# Nanobody design against a Synechococcales tetratricopeptide repeat protein

A leucine on one of the target's helices lies at the heart of this site, where CDR1 and CDR3 of the starting nanobody (VHH) meet. The target is a tetratricopeptide repeat protein from Synechococcales, possibly a single domain of it. All structures and binding effects described here come from computation and would have to be checked by experiment.

Target sequence: MSRDDCLREVTLDRLEEQIAVCDKVVAAYPDDPGPRNERYLLHSLAGNDEQACEDLREALRLAERLPEDELDAQLRSDLEVRRELCAEGPLTSPPTPPAPSP

Starting nanobody: QVQLQESGGGLVQTGGSLRLSCKASGRNIRLVEAAWSRQAPGKQREFVASILVITGTTYYSGSVKGRFTVSRDNAKETVYLQMNDLKPEDSAVYYCAAYILVRDDDGSRIKQYWGRGTQVTVSS

A model of the two together, with the target as the first chain:
Amino acid sequence: MSRDDCLREVTLDRLEEQIAVCDKVVAAYPDDPGPRNERYLLHSLAGNDEQACEDLREALRLAERLPEDELDAQLRSDLEVRRELCAEGPLTSPPTPPAPSP
Amino acid sequence: QVQLQESGGGLVQTGGSLRLSCKASGRNIRLVEAAWSRQAPGKQREFVASILVITGTTYYSGSVKGRFTVSRDNAKETVYLQMNDLKPEDSAVYYCAAYILVRDDDGSRIKQYWGRGTQVTVSS
């Protein structure tokens, strides 16, 4: 099980199969924020917003615990982009312009 | 060869507008997600805007919300950042990063690509 397997074989109409592969990668590398950051993307594409944000929040938590020289610069930048996306709960599009009231 | 190229930077007066482009090129590719970030001298790189290109879902940082719009042209595999009502504090190098689905004989994979950056300078 390679650390890079989460995004290696992605078919947009079979995302659940690739998510299952990435589940194994996350389990094999539980302290690595990388696989969780990648599973976030798979879940987002599949419409699994709650699971996506769970992965993103955990990836952020794991990254905070790593020394700066152990955190890949690309991953650090990616997490900075994504940090605000789940701040208000499950992943949803922020309104621009404002969303209609419920 | 898959490449991600930025264009559209330049010098503009306060209150002006610019449109940045981020184009993915290559065979059998599809943009999945793209994000714009920026970095001014002496500051940390910061998030500007992103789009989940497949669904059209967009996100904006608070500092640019209402002034900047990210959009897509799927036929050209291009994402745009329309920047309106520009302020001197928007001056920075703007970077595009994208996850791109690449289909070849070995299968379909998503990989991350970065542009070289494009300078935006907003004068008083």
């Amino acid at each position: 099980m390679s650390r890079d397997d989460c995004l290696r074989e992605v078919t947009l109409d079979r995302l659940e199969e690739q998510i299952a592969v990435c589940d194994k990668v996350v389990a094999a590398y539980p302290d690595d924020p990388g696989p969780r950051n990648e599973r976030y993307l798979l879940h987002s594409l599949a419409g699994n917003d709650e699971q996506a944000c769970e992965d993103l929040r955990e990836a952020l938590r794991l990254a905070e615990r790593l020394p700066e020289d152990e955190l890949d610069a690309q991953l650090r930048s990616d997490l900075e982009v994504r940090r605000e996306l789940c701040a208000e709960g499950p992943l949803t599009s922020p309104p621009t312009p404002p969303a209609p009231s419920p | 060869q898959v490449q991600l190229q930025e264009s559209g930077g330049g010098l503009v007066q306060t209150g002006g507008s610019l449109r940045l482009s981020c184009k993915a090129s290559g065979r059998n590719i599809r943009l999945v997600e793209a994000a714009w970030s920026r970095q001014a001298p002496g500051k940390q790189r910061e998030f500007v805007a992103s789009i989940l290109v497949i669904t059209g879902t967009t996100y904006y940082s608070g500092s640019v919300k209402g002034r900047f719009t990210v959009s897509r042209d799927n036929a050209k595999e291009t994402v745009y950042l329309q920047m309106n009502d520009l302020k001197p504090e928007d001056s920075a190098v703007y970077y595009c990063a994208a996850y791109i689905l690449v289909r070849d004989d070995d299968g379909s994979r998503i990989k991350q690509y970065w542009g070289r950056g494009t300078q935006v300078t907003v004068s008083s």

Numbering runs sequentially along each chain and follows no antibody scheme. The central leucine is target L41. Around it lie the helical residues L45, D78, V81 and R82, and a loop that includes L7 to L12. Each design is made from, and compared with, the best one so far, called the working design.

## 1. S108W

S108W, in the binder's CDR3, is predicted to strengthen binding. Serine and tryptophan make the same backbone hydrogen bonds with target E9 and V10, so the contacts do not explain the gain. The substitution enters the working design.

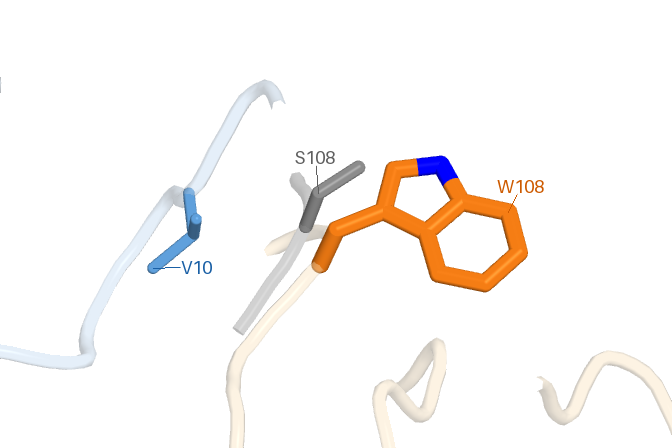
Binder S108W beside target V10, with the old side chain in gray, the new one in orange and the target in blue. Here and below, any dashes link polar atoms that lie close in one sampled model; the text goes by what most predictions agree on, which may be fewer bonds.

## 2. E33Q and I110W

With E33Q in CDR1 and I110W in CDR3, the modelled interaction gets much weaker. Binder E33 normally rests on target L41 and forms a salt bridge with R82, while binder I110 lies against target L7, V10 and L41. The variant cannot be placed reliably on the target. Loss of the charge pair or crowding by the indole could be responsible, and neither substitution is kept.

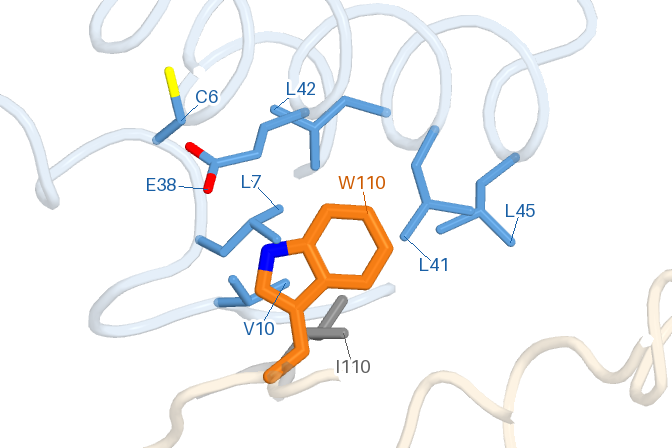
Binder I110W laid onto the earlier pose, among target residues including L7, V10 and L41.

## 3. I54W, T57K and W108D

Combining I54W and T57K in CDR2 with W108D in CDR3 is expected to enhance affinity. Binder I54 touches only target L45, whereas the broad tryptophan ring also reaches V10, T11 and L12, spanning helix and loop. Binder K57 trades the threonine's contact with target T92 for a salt bridge to D49.

Binder D108 loses the backbone bond to target V10 but keeps that to E9 and adds further contact there, although this brings like charges together. The wider packing and the salt bridge are plausible sources of the gain, but neither is tested alone. All three substitutions are carried forward.

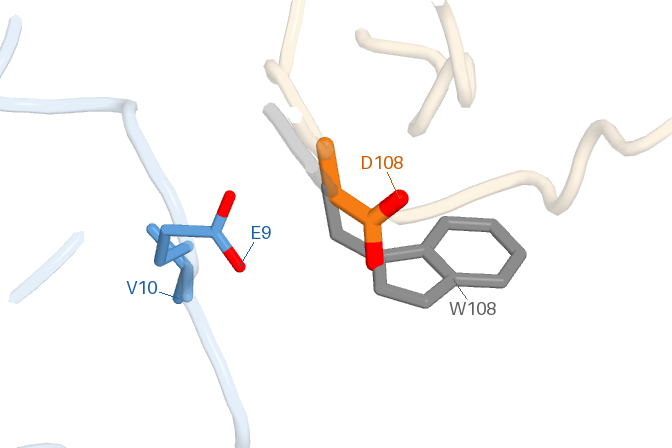
Binder W108D next to target E9 and V10.

## 4. I110N

The CDR3 substitution I110N is far inferior by the score. The isoleucine sits against target L7 and V10 while its backbone bonds to L7. With asparagine, no dependable binding arrangement emerges. A polar amide is probably a poor partner for this hydrocarbon patch, and the working design keeps I110.

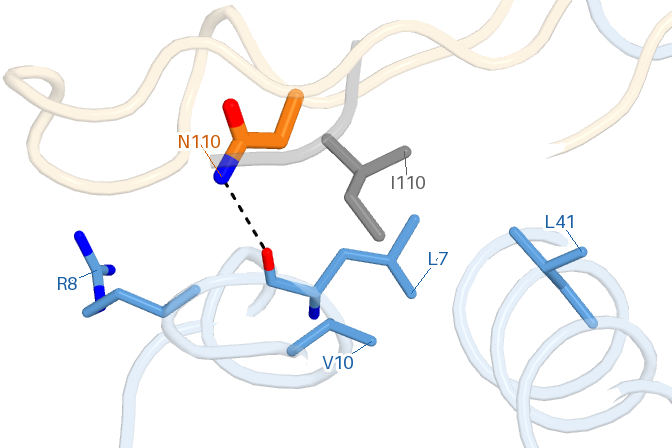
Binder I110N with target L7, R8, V10 and L41.

## 5. I110L

At the same position, I110L is predicted to weaken binding greatly. Leucine preserves the backbone bond and packing with target L7 but loses V10. Elsewhere, binder W54 comes off target L45, and binder Y99 loses its hydrogen bond to target N37 and its contact with R82. Leucine and isoleucine differ in where they branch, so shape appears to matter here as well as hydrophobicity. The substitution is dropped.

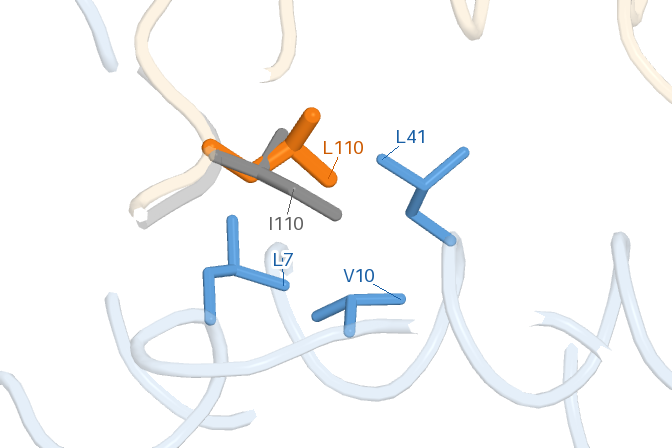
Binder I110L with target L7, V10 and L41.

## 6. I110V

I110V leaves predicted binding about the same. Valine retains the backbone bond to target L7 and the packing against both L7 and V10. Like isoleucine, it branches at the beta carbon, which suggests that this loop suits a nonpolar side chain with its bulk near the backbone. With no clear gain, the working design stays as it is.

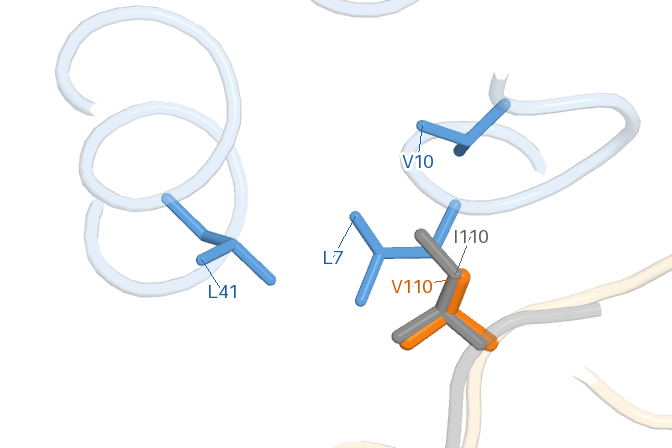
Binder I110V with target L7, V10 and L41.

## 7. L52I and Q112V

With L52I in CDR2 and Q112V in CDR3, the modelled interaction gets stronger. Binder position 52 touches target S44 both before and after. Binder Q112 hydrogen-bonds to target D78, whereas valine makes no lasting contact. Binder Y99 also lets go of target D78 and R82, while framework residues S37 and R45 settle against target V81.

Exchanging polar contacts for framework packing may be favorable because partly burying an aspartate strips it of water. The effects of the two substitutions cannot be separated, and both join the working design.

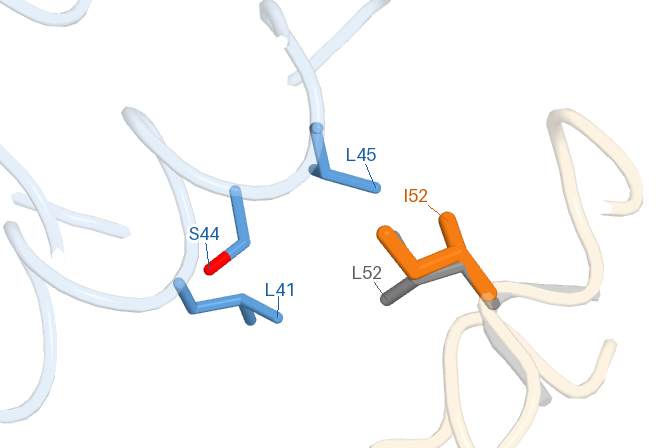
Binder L52I near target L41, S44 and L45.

## 8. R30T, W54L and D108S

R30T, W54L and D108S, one in each CDR, are together expected to reduce affinity sharply. Binder position 30 has no stable contact in either form. Binder L54 holds only target L12, giving up V10, T11 and L45, and binder S108 bonds to the backbone of target V10 in place of E9. The nanobody shifts, and its S37 and R45 leave target V81. Loss of the large ring is a likely contributor, though it is not isolated. None of the three is kept.

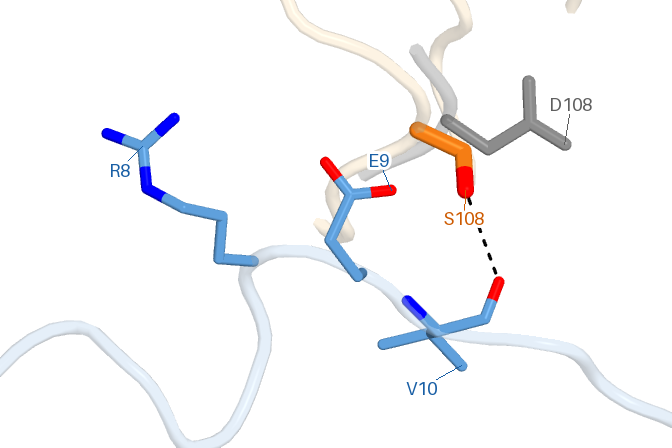
Binder D108S by target R8, E9 and V10, with the old binder laid onto the new pose.

## 9. Y99F and R109M

The CDR3 pair Y99F and R109M is much inferior by the score. Binder Y99 lies against target L7 and L41 and hydrogen-bonds to N37. Phenylalanine, lacking the hydroxyl, instead meets target D78, V81 and R82 in a shifted pose. Binder M109 removes a positive charge near target R8 but finds no steady partner. This design alone cannot apportion the loss, and the working design is unchanged.

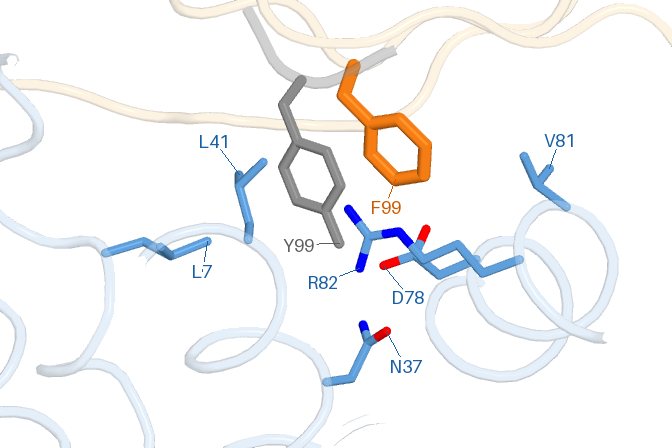
Binder Y99F among target L7, N37, L41, D78, V81 and R82.

## 10. R109M

On its own, R109M has little effect on the modelled interaction. Methionine replaces the like-charge approach to target R8 with packing against L7 and R8. That looks favorable, but the repulsion may be mild to begin with, since flexible arginines can be screened by water. The result points to Y99F as the cause of the loss in design 9. The binder keeps R109.

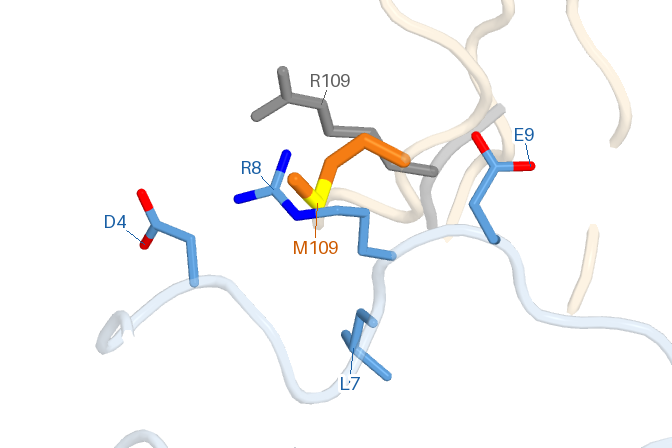
Binder R109M alongside target D4, L7, R8 and E9.

## 11. I52L, W54I and Y99R

I52L and W54I in CDR2, with Y99R in CDR3, are predicted to weaken binding severely. The residues replaced cover target S44, the patch from V10 to L12 with L45, and the site formed by L7, N37 and L41. The variant has no trustworthy pose to compare. Its CDR2 substitutions restore starting residues, so suspicion falls on placing a charged arginine between target leucines, although losing the tryptophan may add to the cost. The set is discarded.

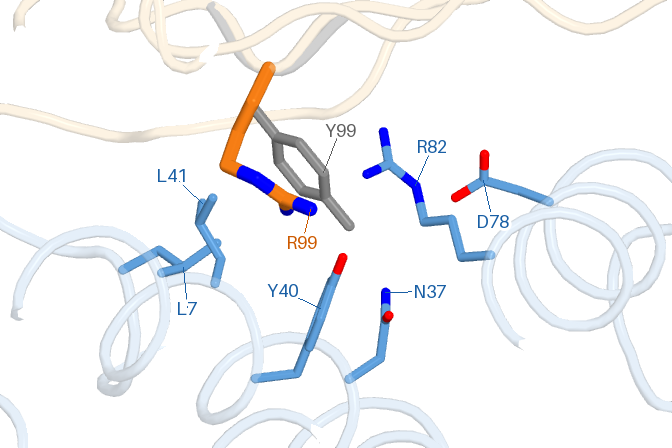
Binder Y99R laid onto the earlier pose, with target L7, N37, Y40, L41, D78 and R82.

## 12. V112N

V112N, in CDR3, is expected to reduce affinity. Where valine has no persistent contact, asparagine touches target D78 and hydrogen-bonds to it, and binder W114 gains a bond to D78 too. Meanwhile, binder R45 loses target V81, and binder I52 moves from target S44 to L45. As with the earlier glutamine, an amide bonded to D78 seems to come at the expense of framework packing. Valine stays.

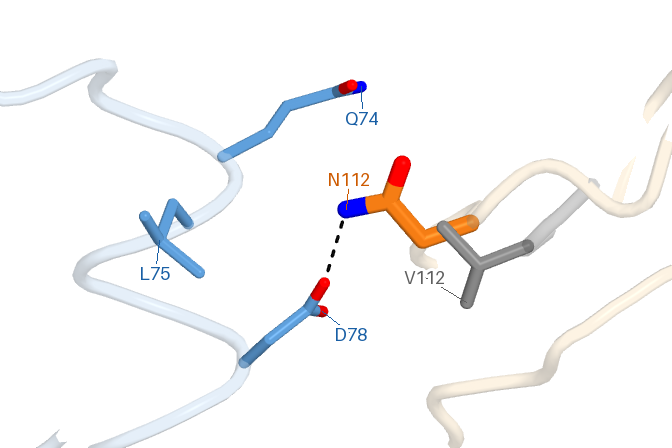
Binder V112N near target Q74, L75 and D78.

## 13. Y99F

When Y99F is made alone, the modelled interaction gets far weaker. The ring again leaves target L7, L41 and N37 for D78, V81 and R82, and the pose shifts. Binder E33 loses its packing on target L41, and binder S37 and R45 lose target V81. New contacts, including a salt bridge from binder R45 to target E80, do not compensate. Only the hydroxyl is removed, so its bond to target N37 probably holds the ring in place. The working design retains tyrosine.

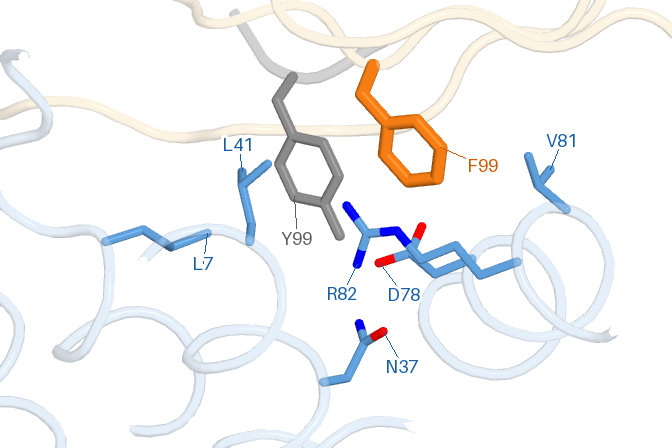
Binder Y99F with target L7, N37, L41, D78, V81 and R82.

## 14. V32R and W54Q

The design with V32R in CDR1 and W54Q in CDR2 is greatly inferior by the score. Binder V32 and W54 both rest on target L45, and the tryptophan also covers V10, T11 and L12. The variant's position on the target is uncertain. Charged and polar groups presumably suit this largely nonpolar surface poorly, but either substitution could dominate. Neither is carried forward.

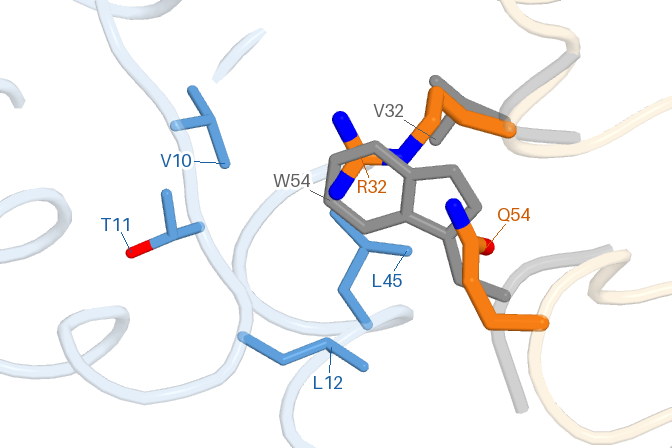
Binder W54Q and V32R laid onto the earlier pose, with target V10, T11, L12 and L45.

## 15. I52F

I52F, in CDR2, is expected to reduce affinity by a wide margin. Phenylalanine keeps the contact with target S44 and adds L41 and L45, while binder V112 and W114 gain contacts with target Q74 and S77, respectively. These additions do not account for the loss. A rigid ring may fit with strain where the smaller leucine and isoleucine are accommodated. The binder keeps I52.

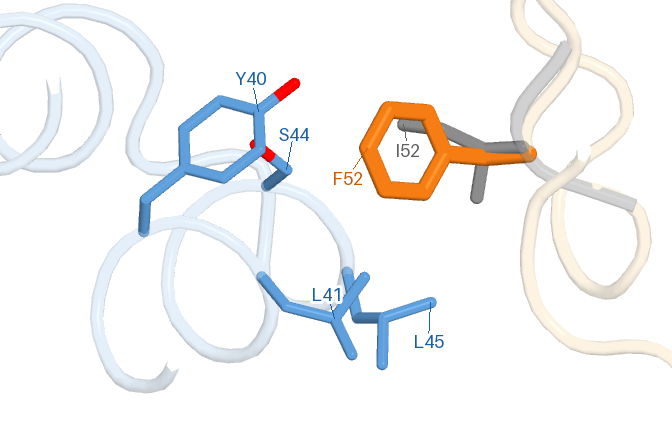
Binder I52F against target Y40, L41, S44 and L45.

## 16. A97Y

At the base of CDR3, A97Y is predicted to weaken binding substantially. Alanine only grazes target D78, whereas tyrosine presses against it and forms a hydrogen bond. Crowding or burial of the carboxylate may cost more than the bond returns. Alanine remains in the working design.

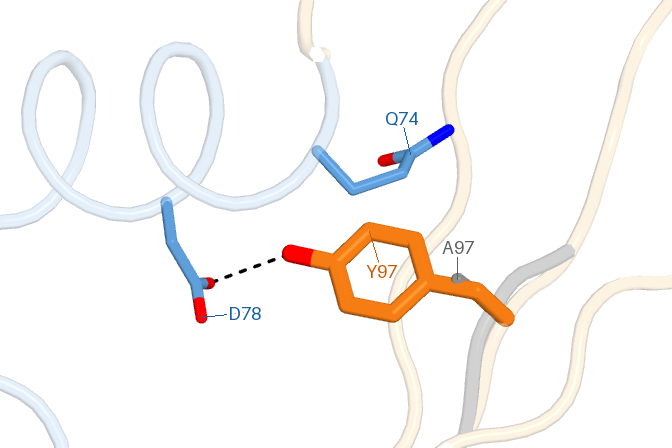
Binder A97Y by target Q74 and D78, with the old binder laid onto the new pose.

## 17. R103E and R109M

R103E and R109M, both in CDR3, leave expected affinity essentially unchanged. Binder position 103 makes no consistent contact with either charge. Binder M109 lies against target D4 and R8, removing the like-charge pairing, and binder D104 gains a salt bridge to R8. As in design 10, better charge matching around target R8 appears to count for little, and the pair is not adopted.

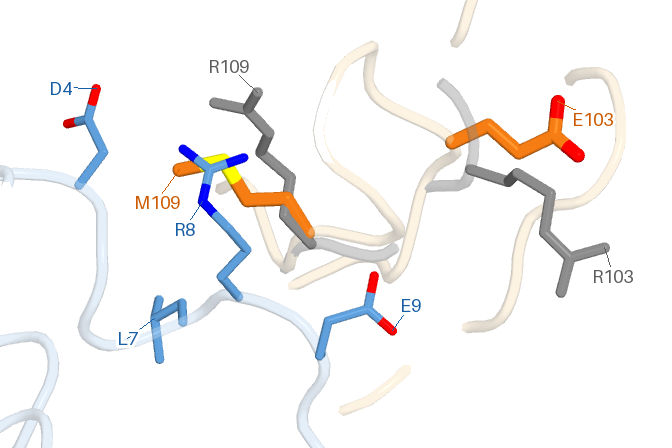
Binder R109M and R103E with target D4, L7, R8 and E9.

## The final design

Design 7 is the best overall and is predicted to bind far more strongly than the starting nanobody, with a confidently modelled interface. Relative to the start, it carries L52I, I54W, T57K, S108D and Q112V.

Final sequence: QVQLQESGGGLVQTGGSLRLSCKASGRNIRLVEAAWSRQAPGKQREFVASIIVWTGKTYYSGSVKGRFTVSRDNAKETVYLQMNDLKPEDSAVYYCAAYILVRDDDGDRIKVYWGRGTQVTVSS

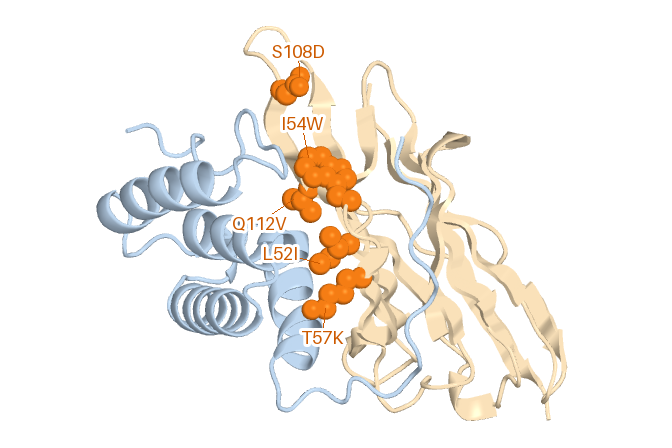
The whole final complex, with the target in pale blue, the binder in pale orange and side chains that differ from the start as orange spheres.

## What this target wants from a binder

The clearest preferences are in CDR3. The predictions favor tyrosine at binder position 99, with its ring on target L7 and L41 and its hydroxyl bonded to N37. At binder position 110 they favor isoleucine or valine, nonpolar and beta-branched, against target L7 and V10. Backbone bonds from binder positions 108 and 110 tie CDR3 to this same loop.

In CDR2, the favored combination is a broad aromatic W54 spanning the target's loop and L45, a positive K57 facing target D49, and an aliphatic I52 on target S44. These arrive in grouped substitutions, so their individual worth is less certain. The binder's V32 on target L45, E33 paired with target R82, and framework packing on target V81 round out the core of the modelled interface.

The predictions disfavor phenylalanine at binder positions 52 and 99, leucine or asparagine at 110, and substitution sets that put polar or charged groups on the nonpolar patch around target L45. They also disfavor reaching for target D78 with asparagine at 112 or tyrosine at 97, and are indifferent to charge tuning near target R8. On this surface, they reward a close fit that preserves the pose more than they reward added contacts.